# Fitting an antibody to a bacterial helix-turn-helix protein

Let us begin with a glutamate. It sat on a helix of our target, a bacterial HTH cro/C1-type domain-containing protein, placing a negative charge right beside a patch of hydrophobic side chains.

The target: MRKVPYPHPGELLLEEFLKPIGITQYRLAKEIGVPQRRIGEIVTGTRAITVDTGLRLSRFFGMSEDFWIGLQMDYDATKAKDSLAKTLAKIKPWTLREVHSGTPASQSTEADGEDSASLEQLQTLQG

The starting antibody Fv: VH: QVQLVQSGAEVKKPGASVKVSCKAFGYTKSKFRTHWVRQAPGQGLEWVGWIILYYGYGNYAQKFQGRVTMTRDTSISTAYMELSRLRSDDTAVYYCARTETNEPGLHIWGQGTMVTVSS VL: DIQMTQSPSSVSASVGDRVTIACRASESIIDVLNWYQQRPGKAPQLLIYAASTLVSGVPSRFSGSGSGTDFTLTINSLQPEDFATYYCQQLLNFPLTFGGGTKLEIK

Co-folded model of the target and the binder:
Amino acid sequence: MRKVPYPHPGELLLEEFLKPIGITQYRLAKEIGVPQRRIGEIVTGTRAITVDTGLRLSRFFGMSEDFWIGLQMDYDATKAKDSLAKTLAKIKPWTLREVHSGTPASQSTEADGEDSASLEQLQTLQG
Amino acid sequence: QVQLVQSGAEVKKPGASVKVSCKAFGYTKSKFRTHWVRQAPGQGLEWVGWIILYYGYGNYAQKFQGRVTMTRDTSISTAYMELSRLRSDDTAVYYCARTETNEPGLHIWGQGTMVTVSS
Amino acid sequence: DIQMTQSPSSVSASVGDRVTIACRASESIIDVLNWYQQRPGKAPQLLIYAASTLVSGVPSRFSGSGSGTDFTLTINSLQPEDFATYYCQQLLNFPLTFGGGTKLEIK
């Protein structure tokens, strides 16, 4: 599967929200009631957007409550899947019928796309 | 020195759909978001929505929810807006617009695409 | 939704005049307000962002002021090329909303 770079949500906050509207990181921090260092760390990509901060940002910008939280989760999932690719590939999906049979099913291609569930969320966001 | 070039004028019947394209020319670091704004003849500007190009997220004004879809093809630097179930009051010039990293606001606008919805 | 109300809807003035256009937001938008100029048959062009900061290349005869809910665009020493329609826009909350426009006609 082609790897698509996924920018940190802090880059989105800086480049697509703060810069276009012309407010500073200091002003944003003041308006949503958080330490200015927190905003600085988020926009540089060294701090994740927590649920608390995400709700404050969504309220301030008039977005849905899950907008920033969802972006952070998609980012974290994408990074985790990249780093865990080999580990996840070794995990066998549970099927009720294989448990009852006691004999391995066909050794042909596995049809499930457990890794693609997060990718389907990403593709939906892209679509 | 970024330019946005939009697809040509469209004439549609009520109930049809239209898909307007917006291709970016010139290189810029800020390529995350494209806005769509429309203007009915003799009327003011109305924000339709935006798409974040890297994520593919769309956010639409509520009056267009369920009728508009914004997509993109990053390989050809093109954003799309599709509006379905067209009505005569959808007759308007549709603009794409983008921000630029050096200054706030919608700095870069396409030339506009006239969409006429008539029987 | 934050509603933006512009006044007047049109104004006639002579070259050299000072013109002031008002924009009011239905709730506070801090200073997150843009002004656009649209000449007939053209796409809008950004003049002012953050209520008062001029875009590079915009003549200094344009100025903006205000915060909270009340904003103004002022054109000092009106020039013939300033014949256009002007729009304010808030960018604080989605959906983004524009004022109804002010058509400036040169006598």

Every structure and binding effect here came from a prediction model, so take them as plausible estimates that nobody measured.

I will mark antibody residues HC or LC, for heavy or light chain, and leave target residues unprefixed. Numbering is sequential along each chain.

Our glutamate, E16, initially paired with HC R33. Nearby, the second heavy-chain loop, CDR-H2, covered P7, L12 and F17. CDR-H3 lay over P20 and I21, while the light chain reached F60 through M63. This was our first working design.

## HC R33L and HC Y55H

HC R33, in CDR-H1, formed a salt bridge and hydrogen bonds with E16. HC Y55, in CDR-H2, touched Y6, P7, L12 and L71 and hydrogen-bonded to the P7 backbone. With leucine and histidine in their places, computed binding was essentially unchanged, and the working design stayed.

Leucine merely rested against E16, histidine kept P7 and L71, and HC Y54 gained V4. Apparently the original polar contacts were replaceable.

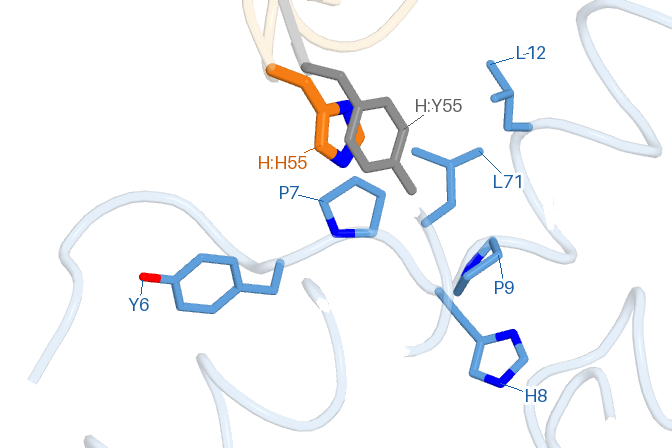
HC Y55H near Y6, P7, L12 and L71, with the old side chain gray, the new one orange and target residues blue. Dashes in these pictures mark polar contacts in a single prediction; the text counts only contacts that most of the models share.

## HC R33K and LC N93W

Here lysine replaced the arginine at E16, and tryptophan replaced a CDR-L3 asparagine lying against F61 and G62. The predicted effect was negative.

The model could not place this variant reliably. Keeping the positive charge did not suffice in this pairing, though either mutation could have been responsible.

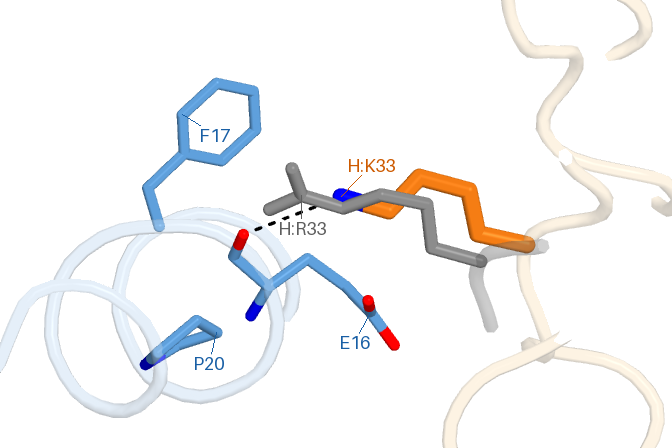
HC R33K beside E16, F17 and P20.

## HC Y55L and HC G56Y

In CDR-H2, the tyrosine over P7 and L12 became leucine, while the adjacent glycine, which had no steady contact, became tyrosine. Predicted affinity decreased.

No dependable pose emerged. Glycine permits backbone angles that other residues resist, so the loop may have been strained.

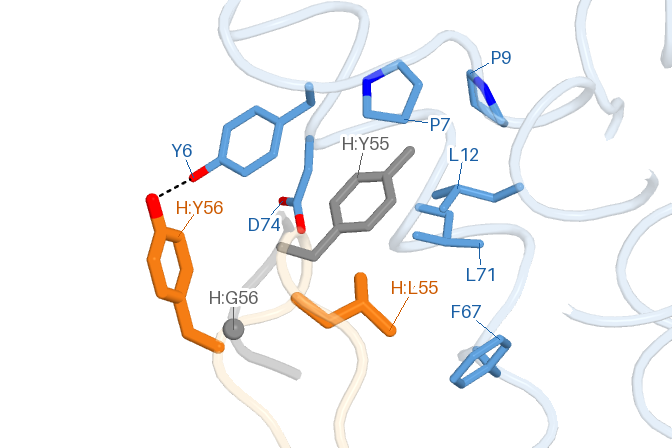
HC Y55L and HC G56Y with P7, L12, F67, L71 and D74.

## HC R33K and HC P104A

Lysine again replaced the partner of E16, now alongside alanine for the CDR-H3 proline that covered P20, I21 and G22. Computed binding went down.

The new contacts were uncertain. Lysine offers fewer hydrogen-bonding options than arginine, and losing proline can loosen a loop, but neither explanation was isolated.

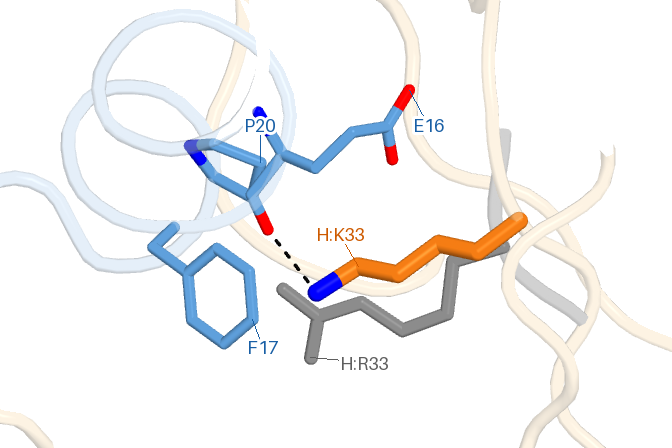
The HC R33K mutation near E16, F17 and P20.

## HC G105Y and LC L91F

HC G105 made a backbone-to-backbone hydrogen bond with P20, and LC L91 touched I21. Making both aromatic had a negative predicted effect.

Without a trustworthy pose, I can only suggest that the rings crowded a place where the backbones approached closely.

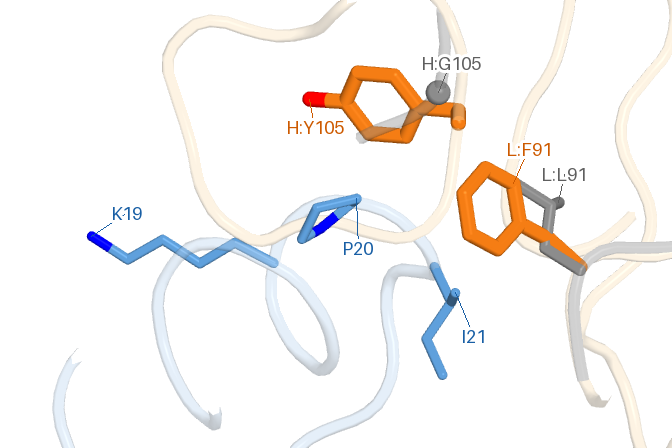
LC L91F and HC G105Y near K19, P20 and I21, with the variant laid onto the earlier design's pose.

## HC T99K and LC L91W

HC T99 rested on P20, next to the contact between LC L91 and I21. When they became lysine and tryptophan, predicted affinity decreased.

The model settled on no clear arrangement. Both side chains grew, so limited room was again a possibility.

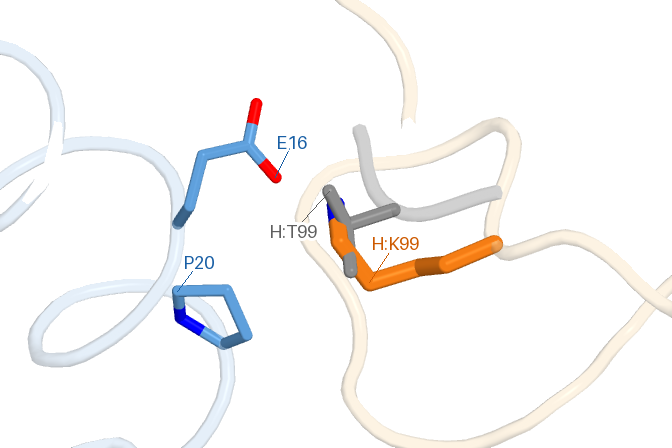
HC T99K beside E16 and P20.

## HC R33N and LC V32Y

This variant put asparagine opposite E16 and tyrosine in place of a CDR-L1 valine touching I21 and I23. Computed binding fell, leaving the starting antibody as the working design.

The pose was too uncertain to explain why, although tyrosine may have fitted poorly where a compact valine had sat.

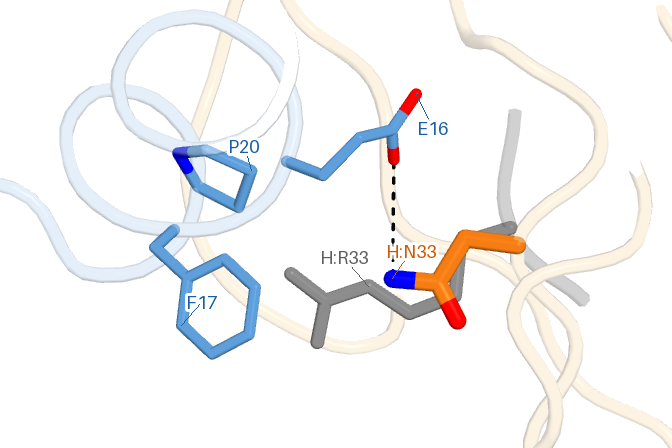
HC R33N with E16, F17 and P20.

## HC Y54S and LC N93R

HC Y54, which leaned on P7, became serine, and LC N93, against F61 and G62, became arginine. Predicted affinity increased greatly, and both mutations entered the working design.

Serine made no steady contact. Arginine lay along F60 and F61 and hydrogen-bonded to the F60 backbone. Carbonyls exposed near a helix end suit a positively charged donor, which made arginine an attractive explanation, although serine's share remained unknown.

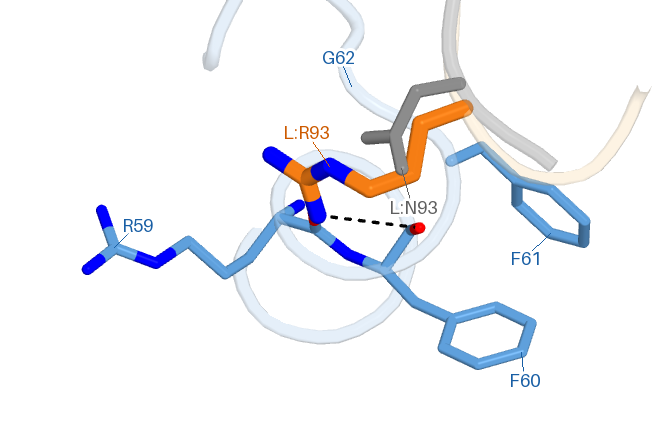
LC N93R beside R59, F60, F61 and G62.

## HC R33S and HC Y55R

HC R33 still held its salt bridge to E16 and also touched P20, while HC Y55 now covered P7 and L12. With serine and arginine there, the predicted effect was positive. Both were carried forward.

Serine hydrogen-bonded to E16 through its backbone and side chain. Arginine lay against Y6 and P7 and hydrogen-bonded to Y6. A small neutral donor thus seemed enough for our glutamate, at least in this combination.

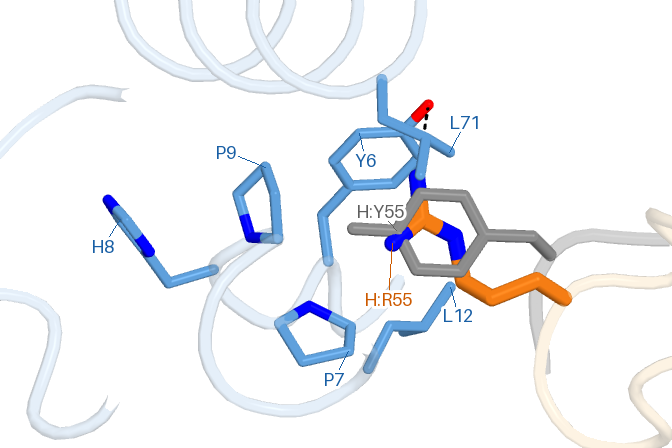
HC Y55R among Y6, P7, L12 and L71.

## HC K31R and HC Y57A

HC K31, in CDR-H1, formed a salt bridge with E11. HC Y57, in CDR-H2, touched L71 and hydrogen-bonded to D74. Changing them to arginine and alanine sent computed binding sharply down.

Arginine preserved the salt bridge, whereas alanine made no lasting contact. The likelier cost was therefore the tyrosine, whose ring and hydroxyl had served hydrophobic and acidic neighbors at once.

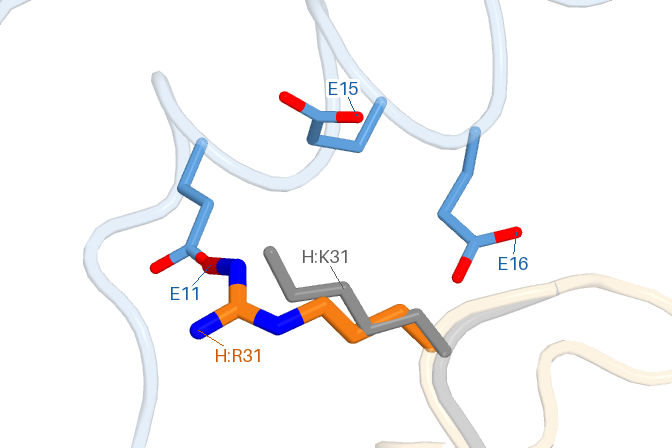
HC K31R near E11, E15 and E16.

## HC S33L and LC I30F

Leucine replaced the serine bonded to E16, and phenylalanine replaced the CDR-L1 isoleucine against R27, E31 and F60. The predicted effect was negative.

Leucine touched E16 without hydrogen bonding, and phenylalanine kept the same neighbors. HC I52 lost E16, while HC F32 and HC W50 gained hydrophobic contacts. Those gains may not have offset the missing hydrogen bonds or an awkward ring.

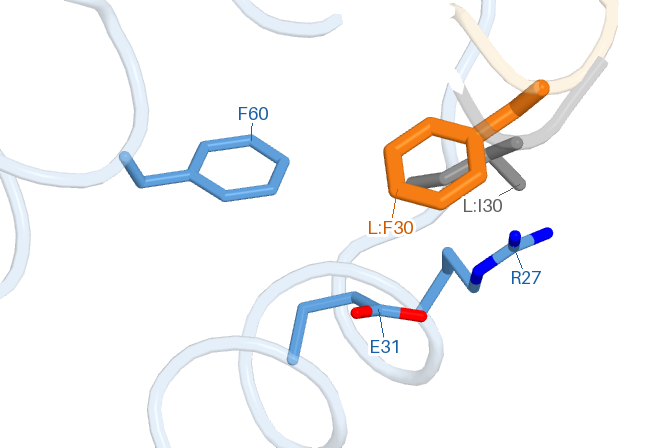
LC I30F against R27, E31 and F60.

## LC I30Y and LC L92R

Both original residues touched F60, with LC I30 also reaching R27 and E31. Tyrosine and arginine in their places decreased predicted affinity.

Tyrosine hydrogen-bonded to E31 but left F60. The new arginine bonded to the F60 backbone, while LC R93 lost that same bond. Notice that an apparent gain may simply have displaced an existing interaction.

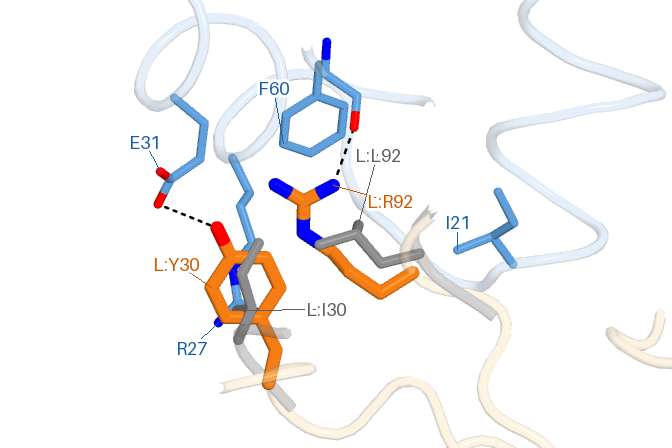
LC I30Y and LC L92R with I21, R27, E31 and F60.

## HC P104A and LC I30L

The CDR-H3 proline over I21 and G22 became alanine, and the isoleucine against R27, E31 and F60 became leucine. Computed binding went down.

Alanine touched P20 and I21, and leucine retained the isoleucine's partners, so contacts explained little. Loop stiffness or side-chain shape may have mattered.

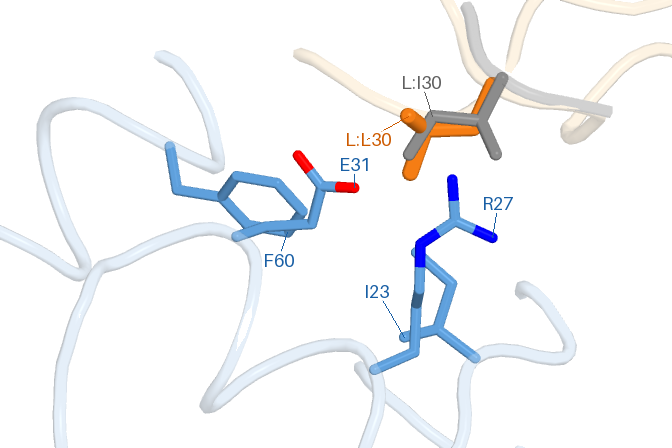
LC I30L near I23, R27, E31 and F60.

## HC K31R and LC L91M

The lysine paired with E11 again became arginine, this time with methionine replacing the CDR-L3 leucine on I21. Computed binding went up, and the working design took both mutations.

Arginine kept the salt bridge, methionine touched P20 instead of I21, and HC I52 lost L12. A flexible, unbranched side chain perhaps fitted where the earlier rings had not, though arginine could also have contributed.

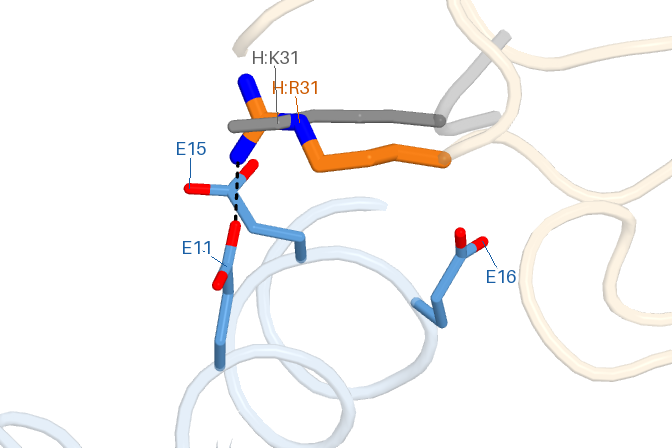
The HC K31R mutation beside E11, E15 and E16.

## LC I30F and LC F94P

LC I30 sat against R27, E31 and F60. LC F94, in CDR-L3, touched F17 and M63 and shared a backbone hydrogen bond with F61. With phenylalanine and proline respectively, the predicted effect was strongly negative.

The pose shifted. LC F30 kept the same partners, but proline only grazed F61 through M63, and LC R93 lost its bond to F60. Proline lacks both an aromatic ring and a backbone amide hydrogen, so it plausibly undid this anchor.

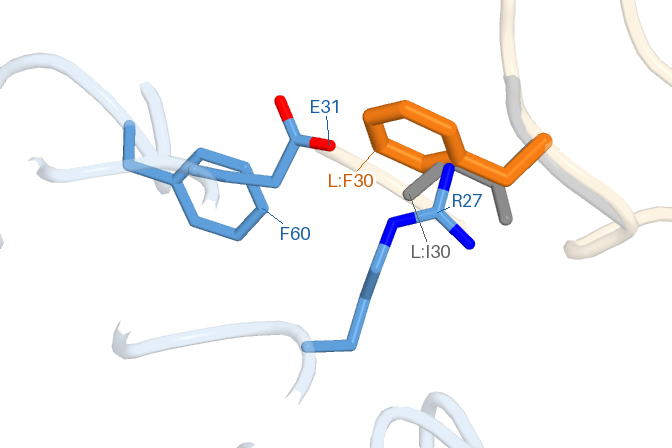
LC I30F near R27, E31 and F60, with the old binder laid onto the new pose.

## HC S54K and LC R93M

HC S54 only brushed E16, whereas LC R93 bonded to the F60 backbone and touched F61. After their replacement by lysine and methionine, predicted affinity decreased.

Lysine found no stable partner, although HC L53 gained P7 and L12. Methionine rested on F61 and G62 without the hydrogen bond, consistent with a need for a long polar side chain here.

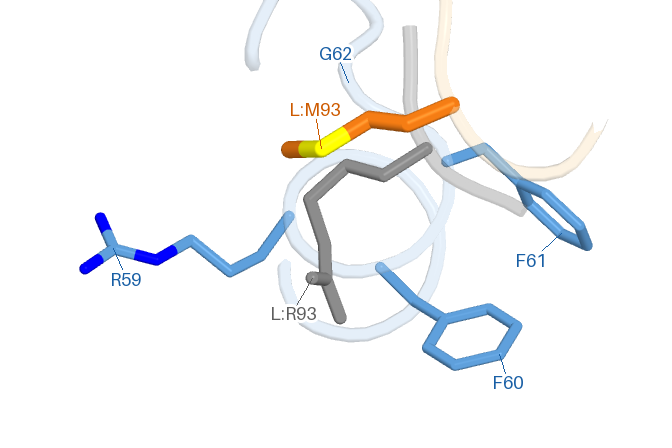
LC R93M with R59, F60, F61 and G62.

## HC I52M and HC T99K

HC I52, against E16, became methionine, and HC T99, against P20, became lysine. Computed binding dropped.

Methionine reached both L12 and E16, and lysine stayed on P20, so the contacts did not account for the result. One possible cost was placing a charge against proline with no evident acidic partner.

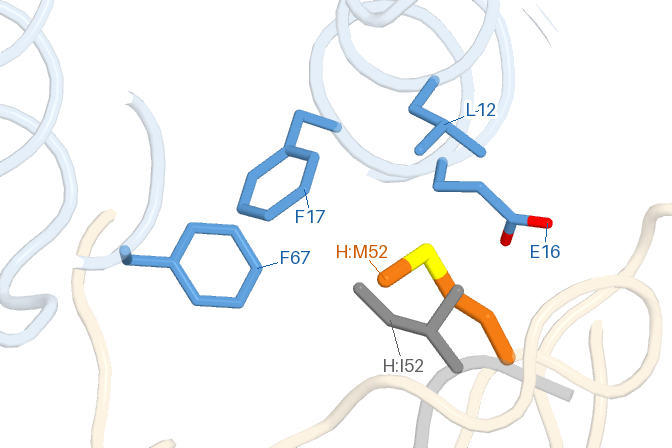
HC I52M among L12, E16, F17 and F67.

## HC K31R, R33S, Y54S and Y55R with LC L91M and N93R

These mutations together made the best design, whose predicted affinity had increased greatly over the start.

Its sequence: VH: QVQLVQSGAEVKKPGASVKVSCKAFGYTKSRFSTHWVRQAPGQGLEWVGWIILSRGYGNYAQKFQGRVTMTRDTSISTAYMELSRLRSDDTAVYYCARTETNEPGLHIWGQGTMVTVSS VL: DIQMTQSPSSVSASVGDRVTIACRASESIIDVLNWYQQRPGKAPQLLIYAASTLVSGVPSRFSGSGSGTDFTLTINSLQPEDFATYYCQQMLRFPLTFGGGTKLEIK

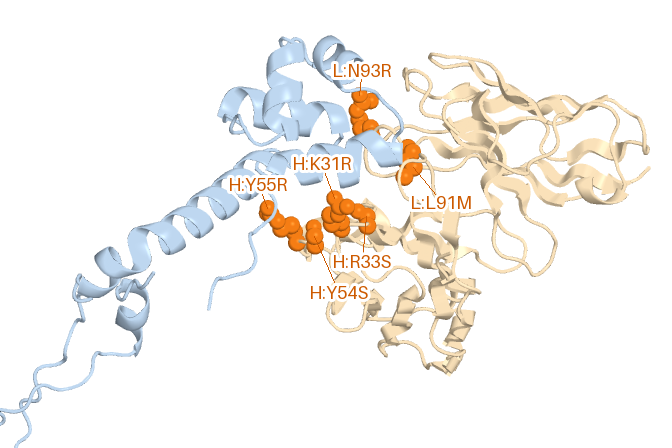
The whole final complex, with the target pale blue, the binder pale orange and side chains that differ from the start as orange spheres.

So what did this target want? Along its acidic helix, the predictions favored HC R31 pairing with E11 and a small hydrogen-bond donor, HC S33, at E16. Nearby, they favored a long HC R55 against Y6 and L12, and a tyrosine, HC Y57, spanning F67, L71 and D74.

Over F17 and M63 lay aromatic rings from LC F94 and the never-mutated HC W50. The favored light chain also bonded to the target's backbone, through LC R93 at F60 and LC F94 at F61, while aliphatic LC I30 and LC L92 covered F60. Around P20 and I21, the predictions preferred compact HC T99, HC P104 and HC G105 beside a flexible LC M91.

Because mutations came in pairs, each preference remained an inference. With that caution, the predictions argued against large rings around P20 and I21, replacing LC I30, adding a competing arginine beside LC R93 and, most strongly, trimming HC Y57 to alanine or turning LC F94 into proline.